User: What surface of the target does this minibinder cover? The target is the manganese transport regulator from Paenibacillus.

Target sequence: MTLTPVMEEDHLKQIYVLSRSTGCVRVSDVAAALSVHLSTVSKMALKLRECGYVIYEKYGQIASTYAGLRMGKQLLGKHRTLVSLLRHAGVPEAQACKEAERLEHYISWESASRLEALLGMLEENAAQDAPRKQENGYAGKLDRAR

Starting binder: SESERIVREIDQLQRIIFKNRGKMSEEKQAMLRELIQEAVEAEEEGNYAEAKKLLRRIVKVLEEKDD

Predicted starting complex, target first:
Amino acid sequence: MTLTPVMEEDHLKQIYVLSRSTGCVRVSDVAAALSVHLSTVSKMALKLRECGYVIYEKYGQIASTYAGLRMGKQLLGKHRTLVSLLRHAGVPEAQACKEAERLEHYISWESASRLEALLGMLEENAAQDAPRKQENGYAGKLDRAR
Amino acid sequence: SESERIVREIDQLQRIIFKNRGKMSEEKQAMLRELIQEAVEAEEEGNYAEAKKLLRRIVKVLEEKDD
Repeated sequence: MTLTPVMEEDHLKQIYVLSRSTGCVRVSDVAAALSVHLSTVSKMALKLRECGYVIYEKYGQIASTYAGLRMGKQLLGKHRTLVSLLRHAGVPEAQACKEAERLEHYISWESASRLEALLGMLEENAAQDAPRKQENGYAGKLDRAR
Repeated sequence: SESERIVREIDQLQRIIFKNRGKMSEEKQAMLRELIQEAVEAEEEGNYAEAKKLLRRIVKVLEEKDD
């Protein structure tokens, strides 16, 4: 099953973040981080377990499977890319984080990869003088293999 | 496939580590967690030789007993 609903992605990302240092996380810690009831996290953990993303014992702790670790890392990366792009566009950090949290659920993995590449080019250009051979770098002919 | 076998072994070891976490020192748990993370990264990069080496280390650490 592909993880597409907003709540599942937010839970998996948060489980990944909170469990990186200790290998697992308590339901109560996830509930506090997401500002939701414990029962909401428990139900979601069971669903994520059924989908193969977590290891979970009721009343206990949550750990990520291989698929959960990979998906959690990817979700956090997509979030960070969107925040950085919004910040480069002049959006204040707090607003950038909020908007990124909404946007990331609707950005495909392929688009996220391309946005990360765009971010790299923006950061490279910001670290240098203006491009020397830019001329028509944006609307130019085929300098970039269009 | 070799990737699929490595993934299944990672998941099996994760379940063993999780089930036995209360019977292991925090140092042993931290070591196993790091080895799992390295194995996942090695598999993601297609470095299956390194992933298998890491999995063998995880098994040895789990089999080291004591107490």

Expert: Two binder helices cover a patch of helices and loops. Helix 1 runs past the target's I55, Q61 and S64, while helix 2 reaches from the stretch around R20 to the positively charged R70 and K73. Both meet the target's Y66. All structures and binding changes here are computed, and none has been checked by experiment.

User: What does the binder substitution A30E do in the first trial?

Expert: Computed binding stays about level. A30, on helix 2, has no stable contact with the target, and glutamate only grazes the target's S21. The starting design remains the running best.

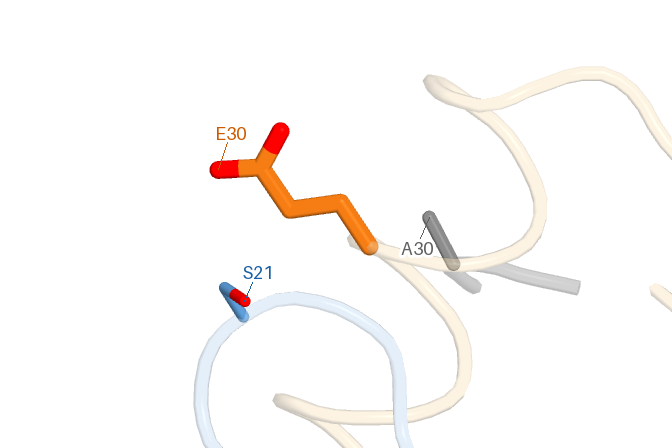
A30E beside the target's S21, with the old side chain gray, the new one orange and target residues blue. The close-ups each come from a single predicted structure, whose polar contacts are dashed; the text goes by what most predictions agree on, which may be fewer bonds.

User: What about I10V, on helix 1?

Expert: The modelled interface improves, and I10V joins the running best. Valine is one carbon smaller than isoleucine and still rests against the target's Y66. Elsewhere, the binder's R33 leaves the target's S21 and hydrogen bonds to the backbone of S19 instead. The smaller side chain may let the helices settle differently, though the contacts do not establish the cause.

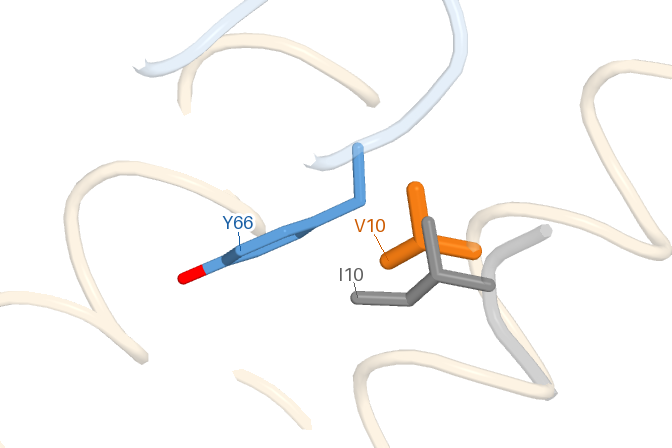
I10V with the target's Y66.

User: And E41L, on helix 2?

Expert: It is predicted to destabilize the complex, so E41 stays. Glutamate forms a salt bridge with the target's K73, whereas leucine hardly reaches that lysine. The binder's R33 also shifts back to the target's S21, but the lost charge pair is the likelier explanation.

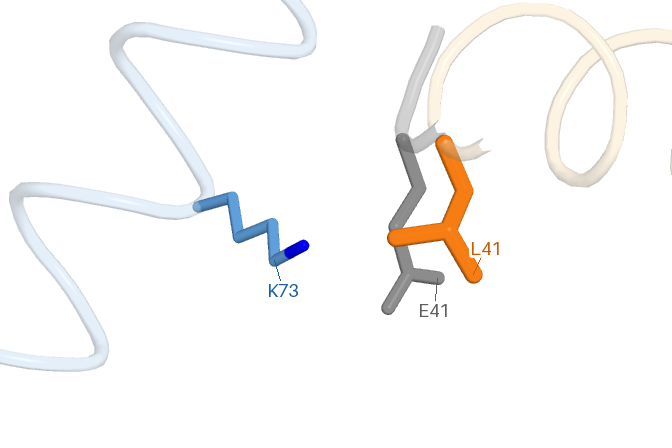
E41L with the target's K73.

User: How does D11N fare?

Expert: Computed binding goes up, and the running best now carries I10V+D11N. Both aspartate and asparagine hydrogen bond from helix 1 to the backbone of the target's Y66. A neutral amide may suit this spot because it costs less to remove from water than a charged group. On helix 2, the binder's Q29 gains contact with the target's T22, while R33 loses a hydrogen bond to the T22 backbone and leans on R20.

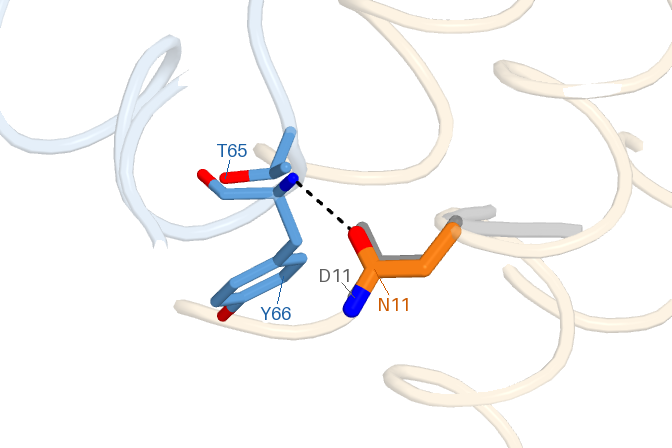
D11N with the target's T65 and Y66.

User: What happens with F18Y+E41D?

Expert: The pair is predicted to stabilize the complex, and both enter the running best. On helix 1, tyrosine keeps phenylalanine's packing against the target's C24, I55, E57, Q61 and A63, loses I62, and adds hydrogen bonds to the backbone of E57 and Q61. The shorter D41 preserves the salt bridge to the target's K73. Meanwhile, the binder's V40 gains contact with the target's R70, and its R21 loses its hold on Q61. The new hydroxyl is a plausible source of the gain, but neither substitution is tested alone.

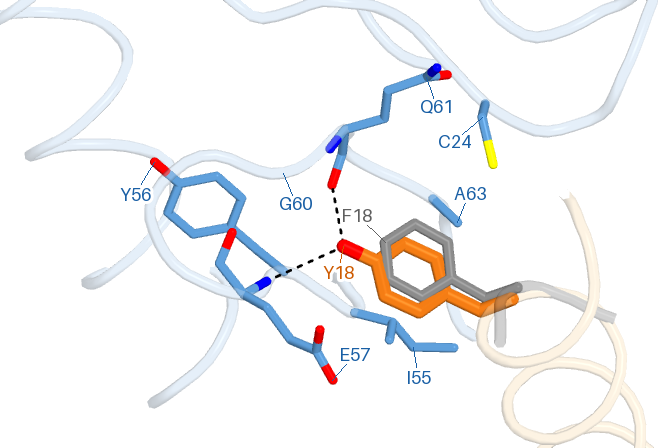
F18Y among the target's C24, I55, E57, Q61 and A63.

User: What comes of Q14S+R33Q?

Expert: The modelled interface is essentially unchanged, and neither is kept. Serine at 14 loses glutamine's hydrogen bond to the target's S64 backbone and only brushes I55 and S64. Glutamine at 33 removes a positive charge near the target's R20 and lies against T22 and G23. A lost bond and a relieved repulsion might cancel, or both might matter little.

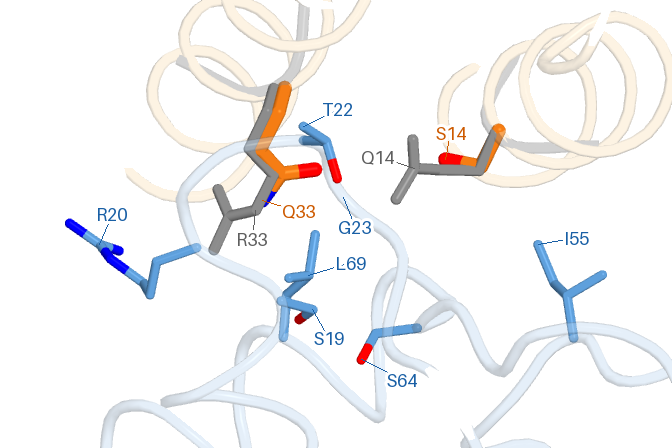
Q14S+R33Q with the target's R20, T22, G23, I55 and S64.

User: What is the result of N11Q?

Expert: Computed binding goes down sharply, so N11 stays. Glutamine touches the target's Y66 but lacks asparagine's hydrogen bond to its backbone. The binder's Q14 picks up a bond to that backbone, while its R15 and Q29 lose contact with the target's I55 and T22. The amide chemistry is the same, so one extra methylene probably spoils the geometry.

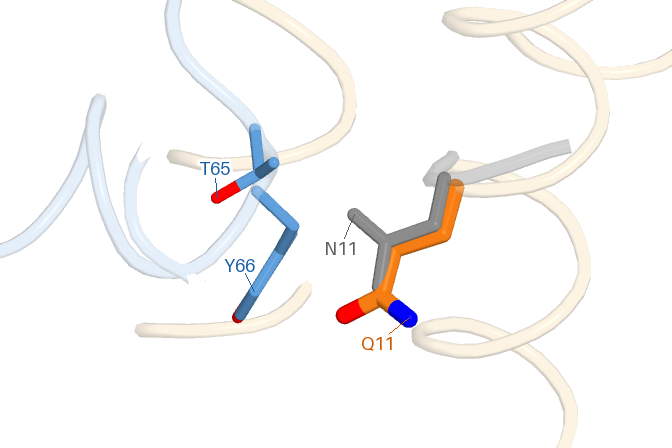
N11Q with the target's T65 and Y66.

User: And E34Q+E43D, both on helix 2?

Expert: The predicted stability of the complex hardly moves, and the running best stands. Glutamine at 34 gives up the salt bridge to the target's R20, while aspartate at 43 still packs against and hydrogen bonds to the target's Y66. The binder's E44 gains a bond to Y66 too, and its V40 slips off R70. The R20 salt bridge seems dispensable in this combination.

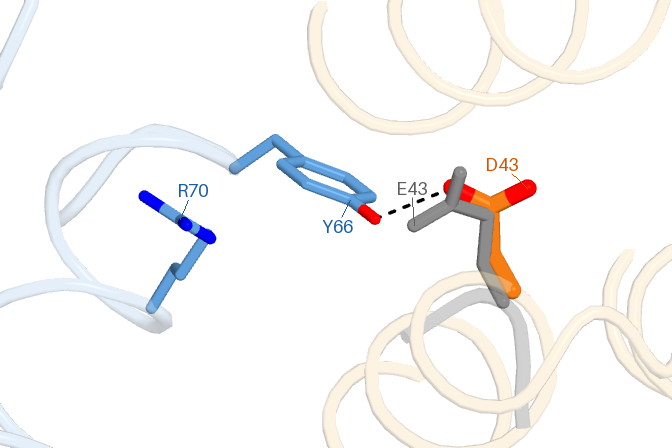
E43D with the target's Y66 and R70.

User: What does E44Q do?

Expert: Computed binding holds steady, and it is not adopted. E44, on helix 2, both lies against the target's R70 and forms a salt bridge with it. Glutamine keeps only the packing, and the binder's V40 loses its own R70 contact. This charge pair apparently adds little.

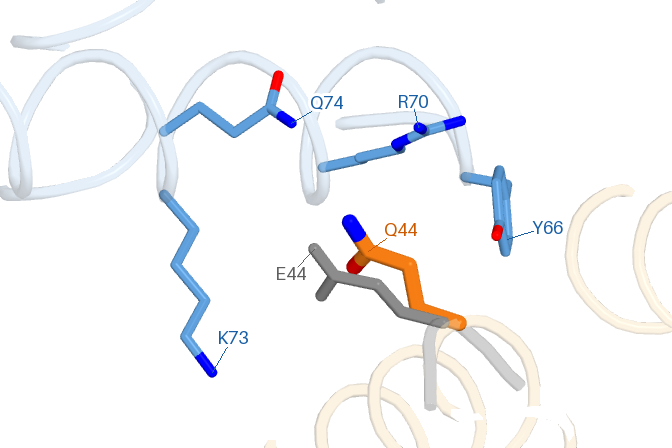
E44Q with the target's Y66, R70, K73 and Q74.

User: How about E44L?

Expert: The modelled interface deteriorates severely, and E44 remains. No reliable bound arrangement emerges, so leucine's contacts cannot be described. Since glutamine is tolerated, losing the charge is not enough to explain this. A branched, hydrophobic side chain may sit poorly among these polar target residues.

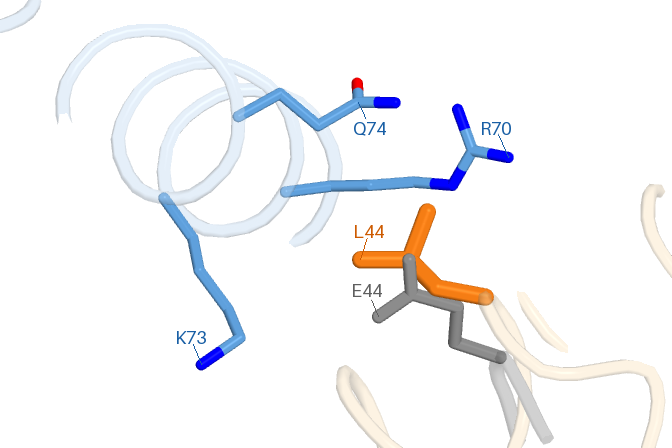
E44L with the target's R70, K73 and Q74.

User: What about R21Y, on helix 1?

Expert: It makes no clear difference to computed binding and is left out. Arginine only skims the target's C24, G60 and Q61. Tyrosine packs against T22, C24 and Q61 and hydrogen bonds to T22, so a fuller set of contacts does not guarantee a better prediction.

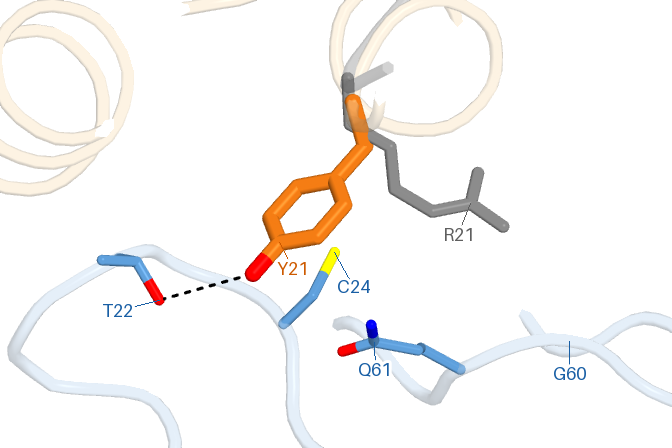
R21Y with the target's T22, C24, G60 and Q61.

User: How does the charge reversal R15E turn out?

Expert: The modelled interface is about as good as before, and R15 stays. Both side chains rest on the target's I55 from helix 1. That contact probably uses their hydrocarbon stems, leaving the charge at the tip unimportant.

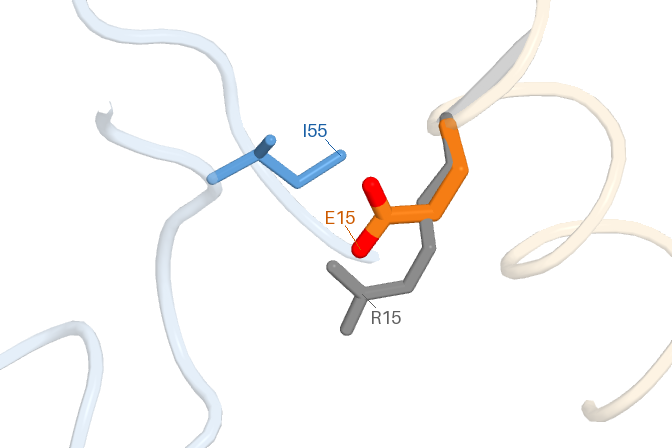
R15E with the target's I55.

User: What does E43D do on its own?

Expert: Computed binding is much the same, so E43 is retained. Aspartate again keeps the packing and hydrogen bond with the target's Y66, while the binder's E44 gains a bond to Y66 and its V40 leaves R70. Either acid appears to serve, and comparison with the earlier pair suggests that E34Q has little effect.

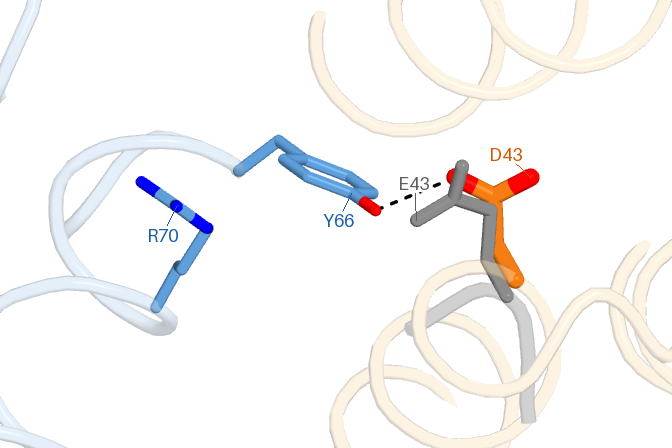
E43D alone, with the target's Y66 and R70.

User: And Y18K+E44K?

Expert: Together they are predicted to destabilize the complex greatly, and neither is carried forward. The binder's placement becomes too uncertain to assign contacts. Lysine at 18 removes the ring and hydroxyl that engage the target around I55, E57 and Q61, and lysine at 44 puts a positive charge where glutamate paired with the target's R70. Either or both could be responsible.

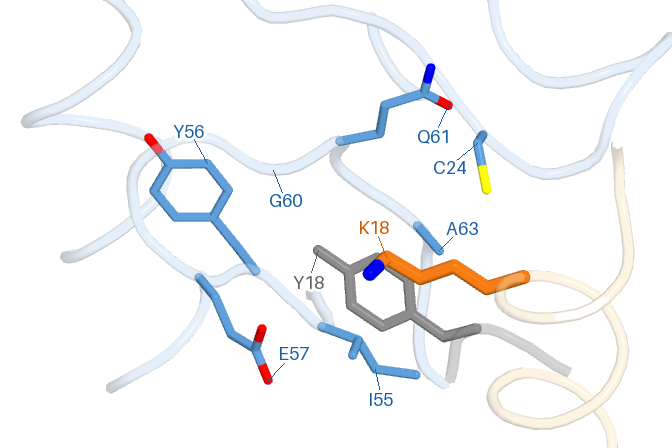
Y18K with the target's C24, I55, E57, Q61 and A63.

User: What happens with N11I?

Expert: Computed binding goes down steeply, and N11 is kept. There is no trustworthy model of the bound state, but an isoleucine side chain cannot make asparagine's hydrogen bond to the target's Y66 backbone. Taken with aspartate and glutamine, this suggests that the position needs a short, polar side chain.

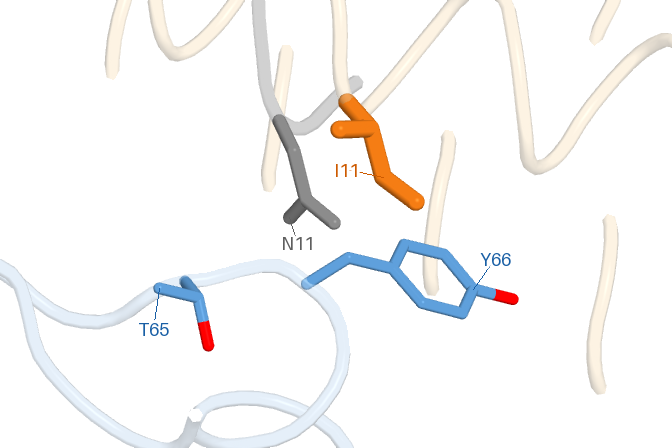
N11I with the target's T65 and Y66.

User: What is the effect of E34A+E44P?

Expert: The modelled interface neither improves nor deteriorates appreciably, so the running best stands. The salt bridges to the target's R20 and R70 both disappear, although proline still touches R70 and the binder's V40 gains contact with L69. Proline often disrupts helices, but may be tolerated because 44 is near the end of helix 2. It is also nonpolar, so hydrophobicity alone cannot explain the leucine result.

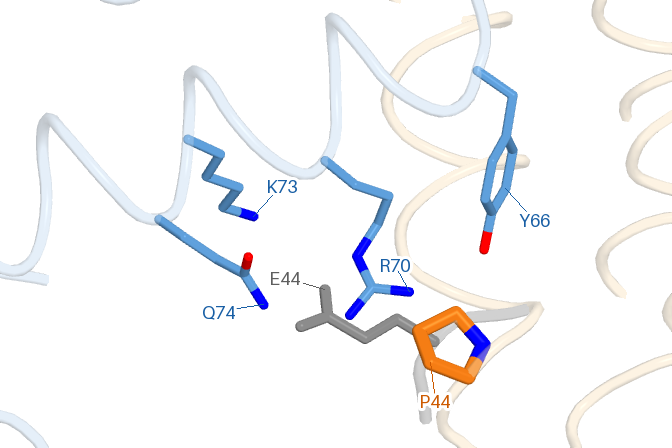
E44P with the target's Y66, R70, K73 and Q74.

User: And E44D?

Expert: Computed binding shows no real change, and E44 stays. The shorter acid keeps both the packing and the salt bridge with the target's R70, while the binder's V40 moves from R70 to L69. Side-chain length seems to matter less here than at position 11.

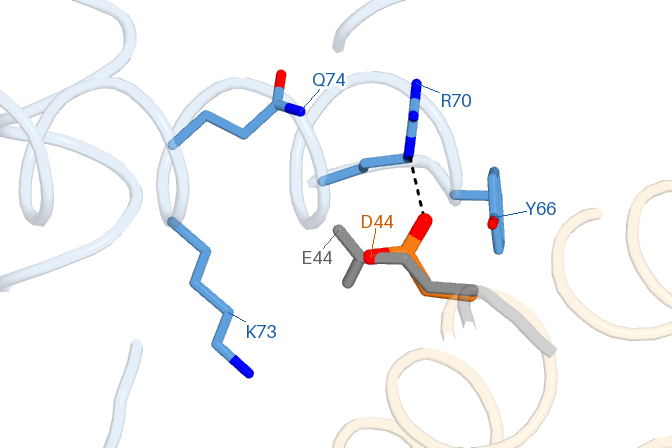
E44D with the target's Y66, R70, K73 and Q74.

User: Which design is best overall?

Expert: The one carrying I10V+D11N+F18Y+E41D. Its predicted binding is far better than that of the starting design, and its interface is modelled with confidence.

Final binder: SESERIVREVNQLQRIIYKNRGKMSEEKQAMLRELIQEAVDAEEEGNYAEAKKLLRRIVKVLEEKDD

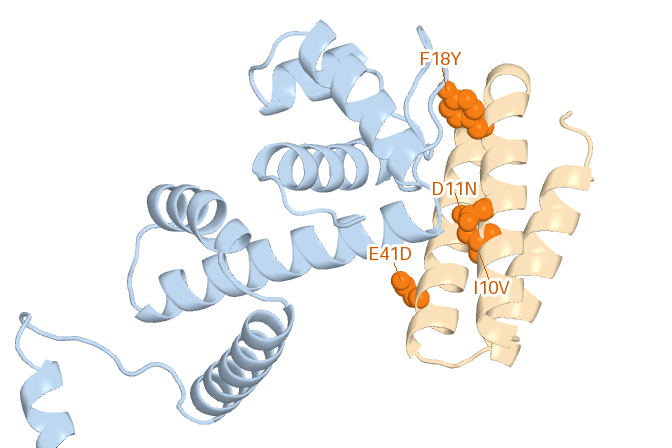
The whole final complex, with the target pale blue, the binder pale orange and the side chains that differ from the start as orange spheres.

User: So what does this target want from a binder?

Expert: The predictions favor a close fit around the target's Y66. The binder's V7, V10 and V40 pack against it, with valine preferred to isoleucine at 10, and either acid at 43 hydrogen bonds to it. Position 11 is the most clearly selective, with asparagine best at engaging the Y66 backbone.

They also favor an acid at binder position 41, facing the target's K73. At 18, the best design has a tyrosine that packs around the target's I55 and bonds to the E57 and Q61 backbone, although its benefit is seen only together with E41D.

Binder positions 15, 21, 30 and 34 look permissive, and 44 accepts either acid, glutamine or, alongside E34A, proline. The substitutions predicted to hurt, and so worth avoiding, are glutamine or isoleucine at 11, leucine at 41 or 44, and lysines at 18 and 44 together.